Nanobody design against a cold shock domain protein

An isoleucine in a loop, followed directly by an aspartate and a glutamate, marked this site, where hydrophobic and acidic side chains lay close together. The target was a cold shock domain-containing protein from Cryomorphaceae, possibly one domain of it, and the binder was a nanobody. All structures and outcomes were model predictions, and experiments might show otherwise.

Target: MSADKELRKGKVKFYIDEKLFGFLNDLETDREIYIPVAGLIDEIRKNDIVSYREVDGTNGPEAIDVKITKL

Starting nanobody: QVQLQESGGGLVQAGGSLRLSCAASGSTSNINYMGWYRQAPGKEREQVAGIFISGRTNYADSVKGRFTISRDNDTVYLQMNSLKPEDTAVYYCAAARRRPSPGWEGKVYWGQGTQVTVSS

The two are predicted to dock like this:
């Protein structure tokens, strides 16, 4: 069964406003996923719990539709 | 495919105000972030303010309480009050456009900049 853009949860590892990117760790798999500013719905900070979807970006997997959420 | 045009820069005395505008044109659907950045001679470019599609905003510490970012459709504004000589810089508009499909190519678009000069 194909896994299209499923909604996942992650914890923001860091986000650097000046560089317009950050990373999160997926809460289930512990994978590190790149967060471009283009993927953000909300401002995020280190340790925020977010929902997101993973897509294939130009330089590998990226998080999109990133917004603050609850566990 | 997004073009950004800044306006509103100029020369102003310390303590004065300016309002910058940046209009986006071209393929502007799904712009999820717009922001203002600045670069003074001999310094690295720094973030001034950002506004997200949610409406949430953020600011550099150096401008909190003096500058306000706002957005109306595809135009972003920066109201700059209580200007200081240290605010002298070229101000750049940035926009990020979301493309929700596989093979997505996240891209940040930049304007050409507008000069703000604050004299003492």
């Amino acid at each position: 069964m194909s896994a299209d853009k499923e909604l996942r949860k992650g914890k923001v590892k860091f986000y650097i406003d000046e560089k317009l990117f950050g990373f999160l760790n997926d809460l289930e798999t512990d994978r590190e996923i790149y967060i471009p500013v283009a993927g953000l719905i909300d401002e995020i900070r280190k340790n925020d719990i977010v929902s997101y979807r993973e897509v294939d970006g130009t330089n590998g997997p990226e998080a999109i539709d990133v917004k603050i959420t609850k566990l | 495919q997004v073009q950004l045009q800044e306006s509103g820069g100029g020369l102003v005395q310390a303590g004065g105000s300016l309002r910058l505008s940046c209009a986006a044109s071209g393929s502007t659907s799904n712009i999820n972030y717009m922001g203002w950045y600045r670069q003074a001679p001999g310094k690295e470019r720094e973030q001034v303010a950002g506004i997200f599609i949610s409406g949430r905003t953020n600011y550099a510490d150096s401008v909190k309480g003096r500058f306000t970012i706002s957005r109306d459709n595809d135009t972003v504004y920066l109201q700059m009050n209580s200007l200081k000589p240290e605010d002298t810089a070229v101000y750049y508009c940035a926009a990020a456009r979301r493309r929700p499909s596989p093979g997505w190519e996240g891209k940040v678009y930049w304007g050409q900049g507008t000069q703000v000069t604050v004299s003492s």

Numbering ran sequentially along each chain, with no antibody scheme. Each design carried one replacement in the binder and was compared with the reference, the best design up to then.

1. S54→Y, in CDR2, was predicted to destabilize the complex. The serine had hydrogen-bonded to the backbone of target I41 and to D42, while its own backbone paired with that of I41. The tyrosine design could not be placed with confidence; a ring may have been too bulky for so close an approach.

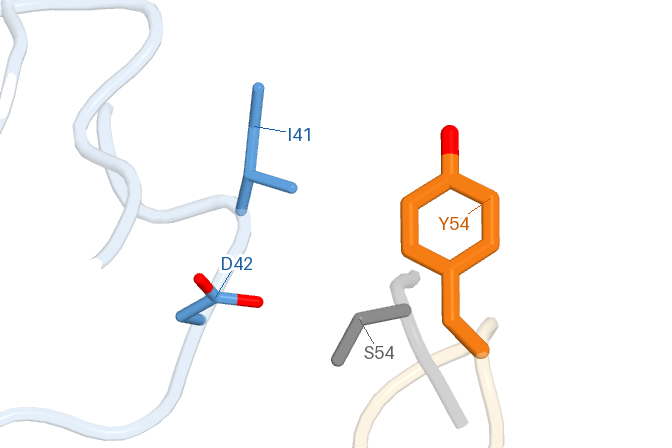
S54→Y beside target I41 and D42, with the old side chain gray, the new one orange and target residues blue. These views use one predicted model apiece and draw its polar contacts as dashes; only those that persist from model to model count as bonds in the text.

2. With S54→G, the nanobody was less likely to bind, by the model. Its pose was also uncertain. Glycine adds no bulk but lacks the hydroxyl that can bond to the target loop, so smallness alone seemed insufficient.

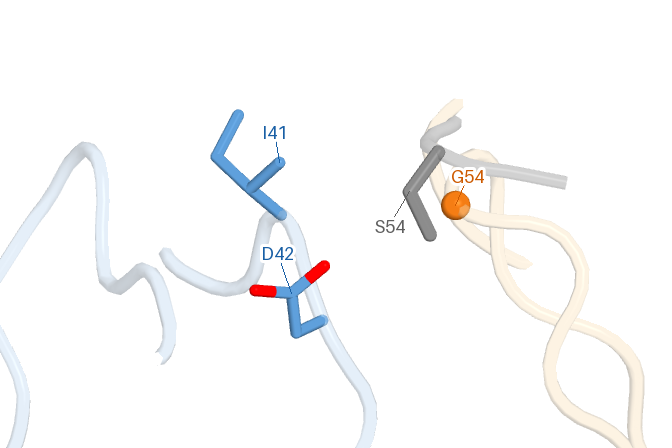
S54→G with target I41 and D42.

3. W104→I, in CDR3, was predicted to stabilize the complex and became the reference. The tryptophan had lain against target P36, A38, V55, E62 and I64, with a backbone bond to D56; isoleucine made no lasting contact. However, binder R99 now rested on target V55 and formed a salt bridge with E62, and binder E105 bonded to the T58 backbone. Removing the large ring probably let CDR3 rearrange and bring arginine to this partly acidic patch.

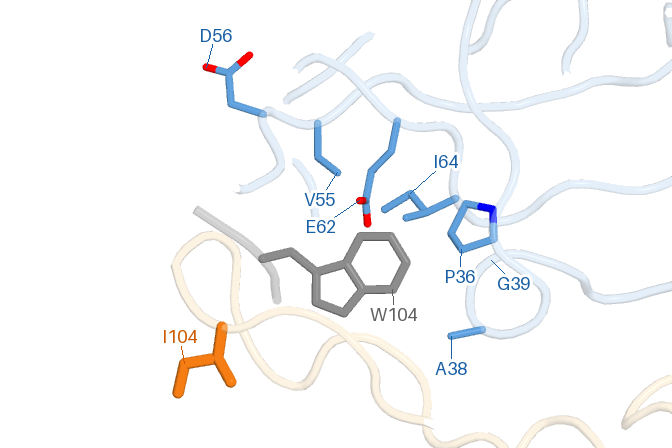
W104→I near target P36, A38, V55, D56, E62 and I64.

4. F52→T, in CDR2, made binding far less likely, by the model. Phenylalanine had spread across target L40, I41, D42 and E43. Threonine, which left no reliable pose, was presumably too short to cover that stretch.

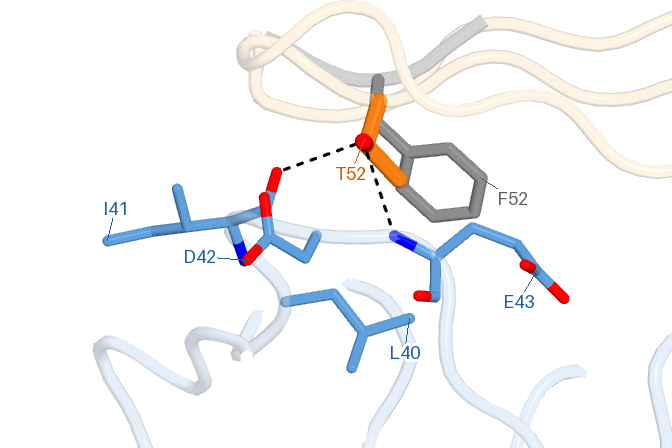
F52→T with target L40 through E43.

5. F52→Y was predicted to stabilize the complex and was carried forward. The ring still covered target L40, D42 and E43, though no longer I41, and framework Y37 of the binder gained a hydrogen bond to the target's D17 backbone. A hydroxyl may suit these acidic surroundings, but it showed no bond of its own.

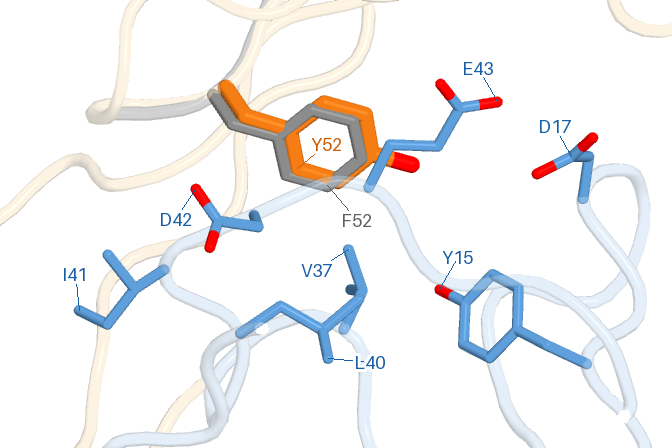
F52→Y among target Y15, D17 and L40 through E43.

6. The design with G103→Y, in CDR3, was less likely to bind, by the model. Neither residue touched the target consistently, yet binder N58 lost its hydrogen bond to target E43. The cause was unclear, though the loop may have needed glycine's flexibility.

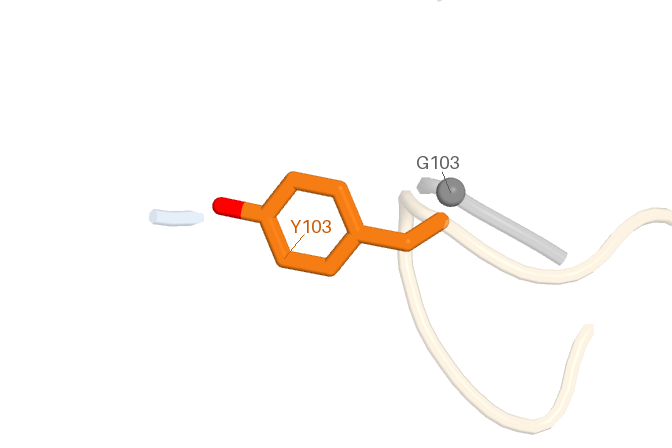
G103→Y, with no target residue near enough to draw.

7. R99→Y, in CDR3, was predicted to destabilize the complex greatly. Tyrosine touched target A38 and I64 as well as V55, and binder P102 also reached V55. But the salt bridge to E62 became a neutral hydrogen bond, and binder Y37 lost its bond to target D17. Added packing apparently could not repay the lost charge pairing.

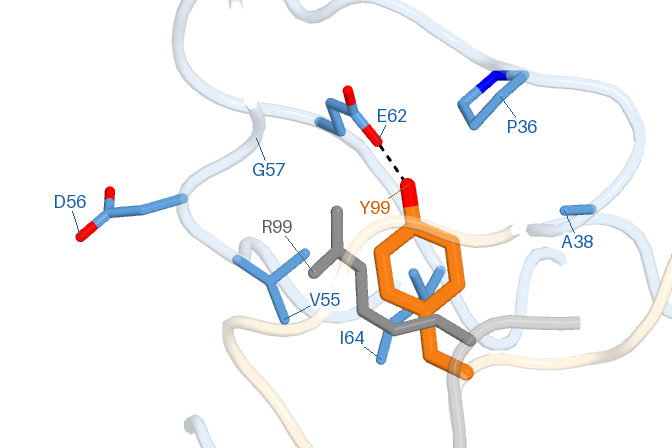
R99→Y near target A38, V55, E62 and I64.

8. For Y33→R, in CDR1, the model made binding much less likely. The tyrosine had rested on target L20 and V37, and the arginine design had no trustworthy pose. A charged group was probably a poor partner for those hydrophobic side chains, even on an acidic site.

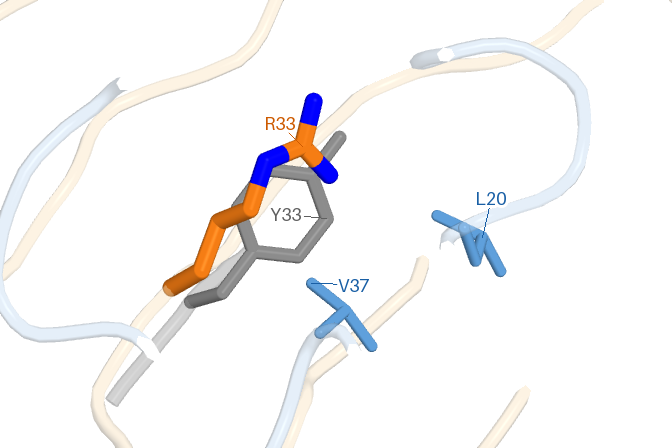
Y33→R with target L20 and V37.

9. I53→V, in CDR2, was predicted to destabilize the complex. Both residues leaned on target I41, so the contacts offered no clear explanation. Valine, one carbon smaller, may have fitted less snugly.

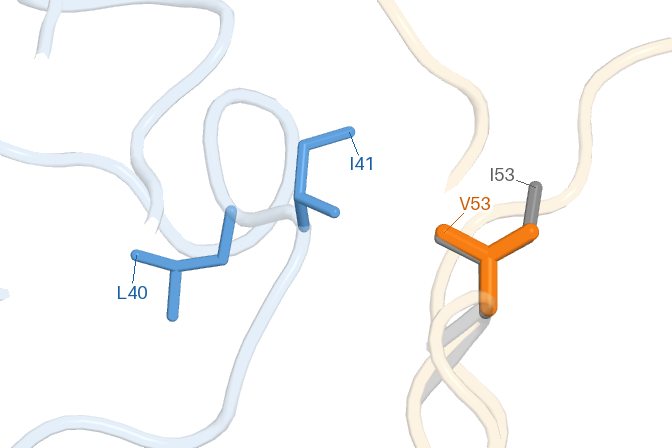
I53→V beside target L40 and I41.

10. S54→Q left the nanobody far less likely to bind, by the model. Glutamine kept a hydrogen bond to the target's I41 backbone, but the pairing of backbones and the bond to D42 vanished. Binder N32 left target A38, and binder Y52 left L40 and D42, although binder R99 reached I64. The longer side chain seemed to hold CDR2 away from the loop.

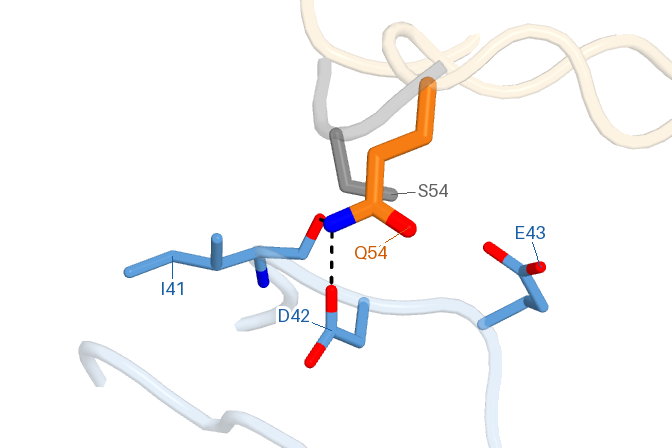
S54→Q with target I41, D42 and E43.

11. N32→Q, in CDR1, was predicted to destabilize the complex. Asparagine had bonded to the backbones of target V37 and L40 and touched A38. Glutamine retained only the L40 bond, and the link from binder Y37 to target D17 disappeared. The extra methylene probably put the amide out of register.

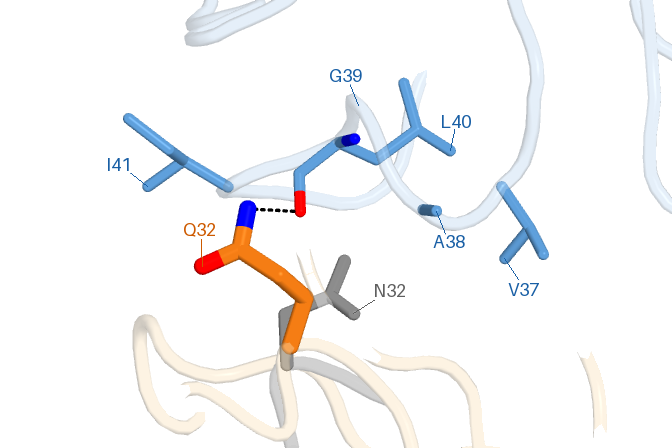
N32→Q along target V37 through I41.

12. A large destabilization was predicted for K107→Y, in CDR3. The lysine had only grazed target A38, and the tyrosine design could not be confidently positioned. So marginal a contact did not explain the effect; loop shape or the lost positive charge may have mattered.

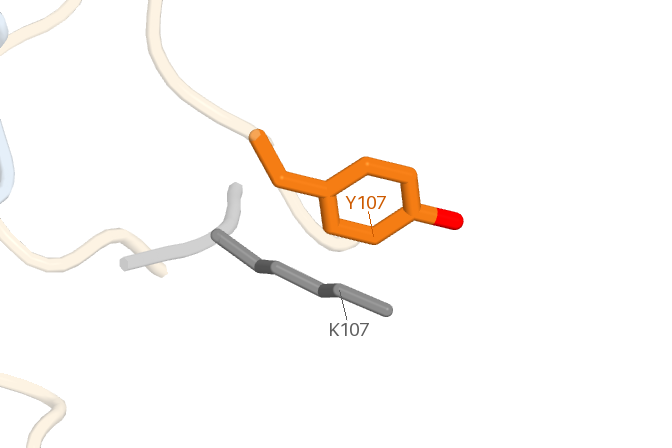
K107→Y laid onto the earlier design's pose, with no target residue near enough to draw.

13. R56→S, in CDR2, made the nanobody far more likely to bind, by the model, and this design became the reference. Arginine's salt bridge with target E43 gave way to a serine hydrogen bond to that residue's backbone. Binder N58 lost its bond to E43, while framework Q47 gained a backbone hydrogen bond to target E18. The short side chain may have allowed closer seating, worth more here than a charge pair.

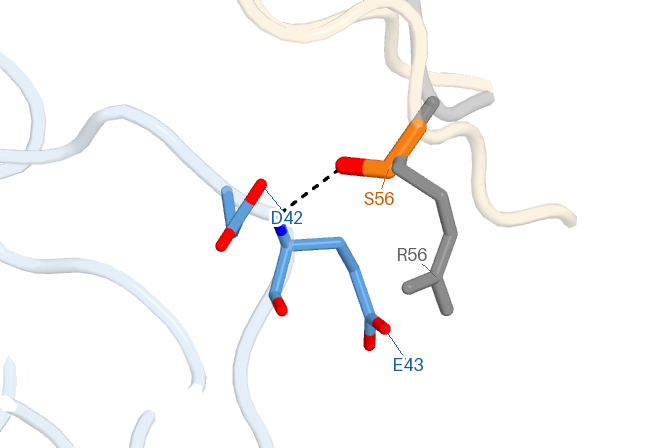
R56→S beside target D42 and E43.

14. Y52→N was predicted to destabilize the complex severely. The ring that had covered target L40, D42 and E43 was gone, and no dependable pose emerged. As with threonine, a small polar side chain seemed unable to stand in for it.

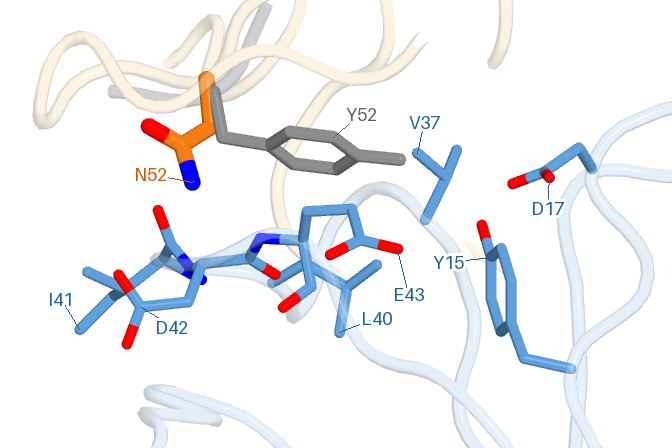
Y52→N laid onto the earlier design's pose, near target Y15, D17 and L40 through E43.

15. With Y52→H, binding was much less likely, by the model. Histidine touched the same target residues as tyrosine, but hydrogen bonds from binder Q47 to target E18 and from binder N58 to target D17 were lost. A smaller, more polar ring perhaps seated the binder differently.

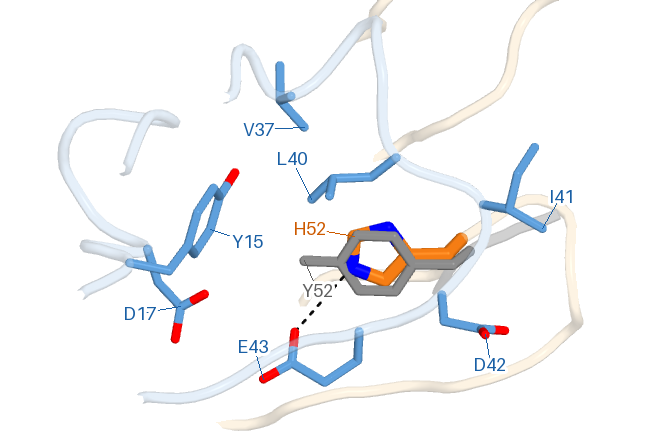
Y52→H among target Y15, D17 and L40 through E43.

16. N32→F was predicted to destabilize the complex strongly. The pose was uncertain, but a phenyl ring cannot supply asparagine's hydrogen bonds to the backbones of target V37 and L40. Together with the glutamine result, this suggested that both polarity and length mattered.

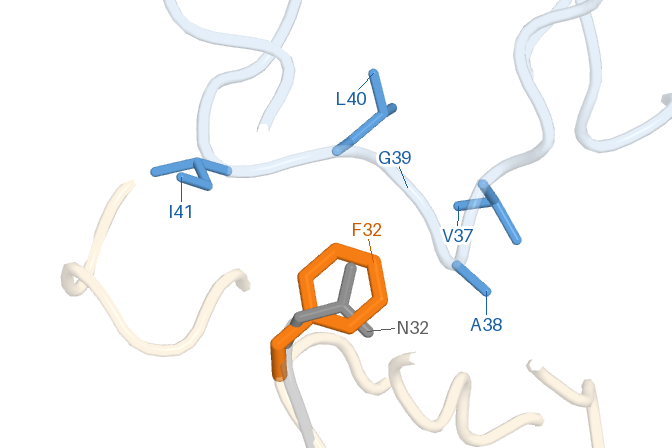
N32→F along target V37 through I41.

17. The S54→W design was far less likely to bind, by the model. Tryptophan lay across target L40 through E43 but made none of serine's hydrogen bonds. Binder Y52 gained bonds to target Y15 and D17, while binder N32 lost its packing on A38, and binder Y37 and Q47 lost contacts with D17. The bulky ring apparently shifted the binder away from a better fit.

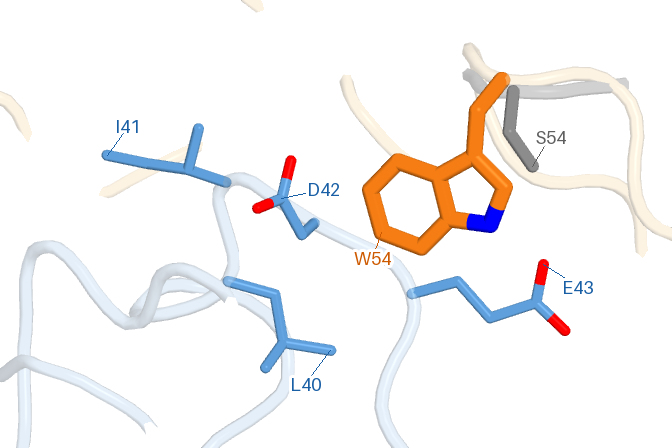
S54→W near target L40 through E43, with the old binder laid onto the new pose.

The best design overall was design 13, combining F52→Y, R56→S and W104→I. By the model, it was far more likely to bind than the starting nanobody, and its interface was confidently predicted.

Final nanobody: QVQLQESGGGLVQAGGSLRLSCAASGSTSNINYMGWYRQAPGKEREQVAGIYISGSTNYADSVKGRFTISRDNDTVYLQMNSLKPEDTAVYYCAAARRRPSPGIEGKVYWGQGTQVTVSS

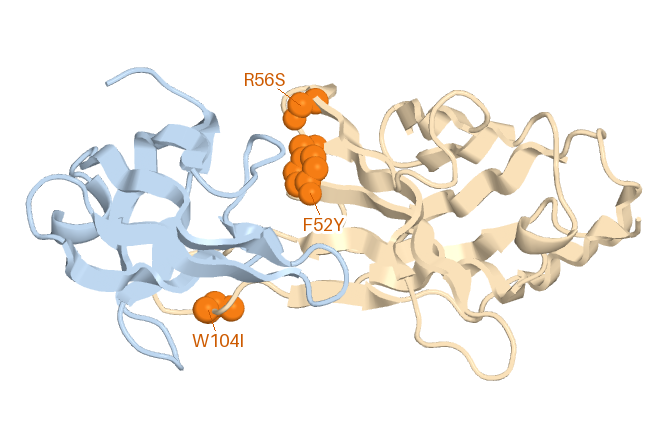
The final complex, with the target pale blue, the binder pale orange and side chains differing from the start as orange spheres.

The predictions favored a binder that met the target's V37 to E43 stretch with short hydrogen-bonding side chains: asparagine at binder position 32 and serine at 54 and 56. Beside them, position 52 did best with a six-membered aromatic ring, preferably tyrosine, and 53 with isoleucine against target I41. Binder Y33 covered target L20 and V37, while V108 and W110, neither of them varied, also met L20. In CDR3, the model preferred arginine at 99, paired with target E62, and isoleucine over tryptophan at 104; binder R98, also untested, paired with target D65.

The predictions argued against longer side chains at 32 and 54, glycine at 54, small polar residues or histidine at 52, arginine at 33 or 56, and tyrosine at 99, 103 or 107. On this target, close backbone hydrogen bonding and well-placed charge appeared to count for more than added bulk.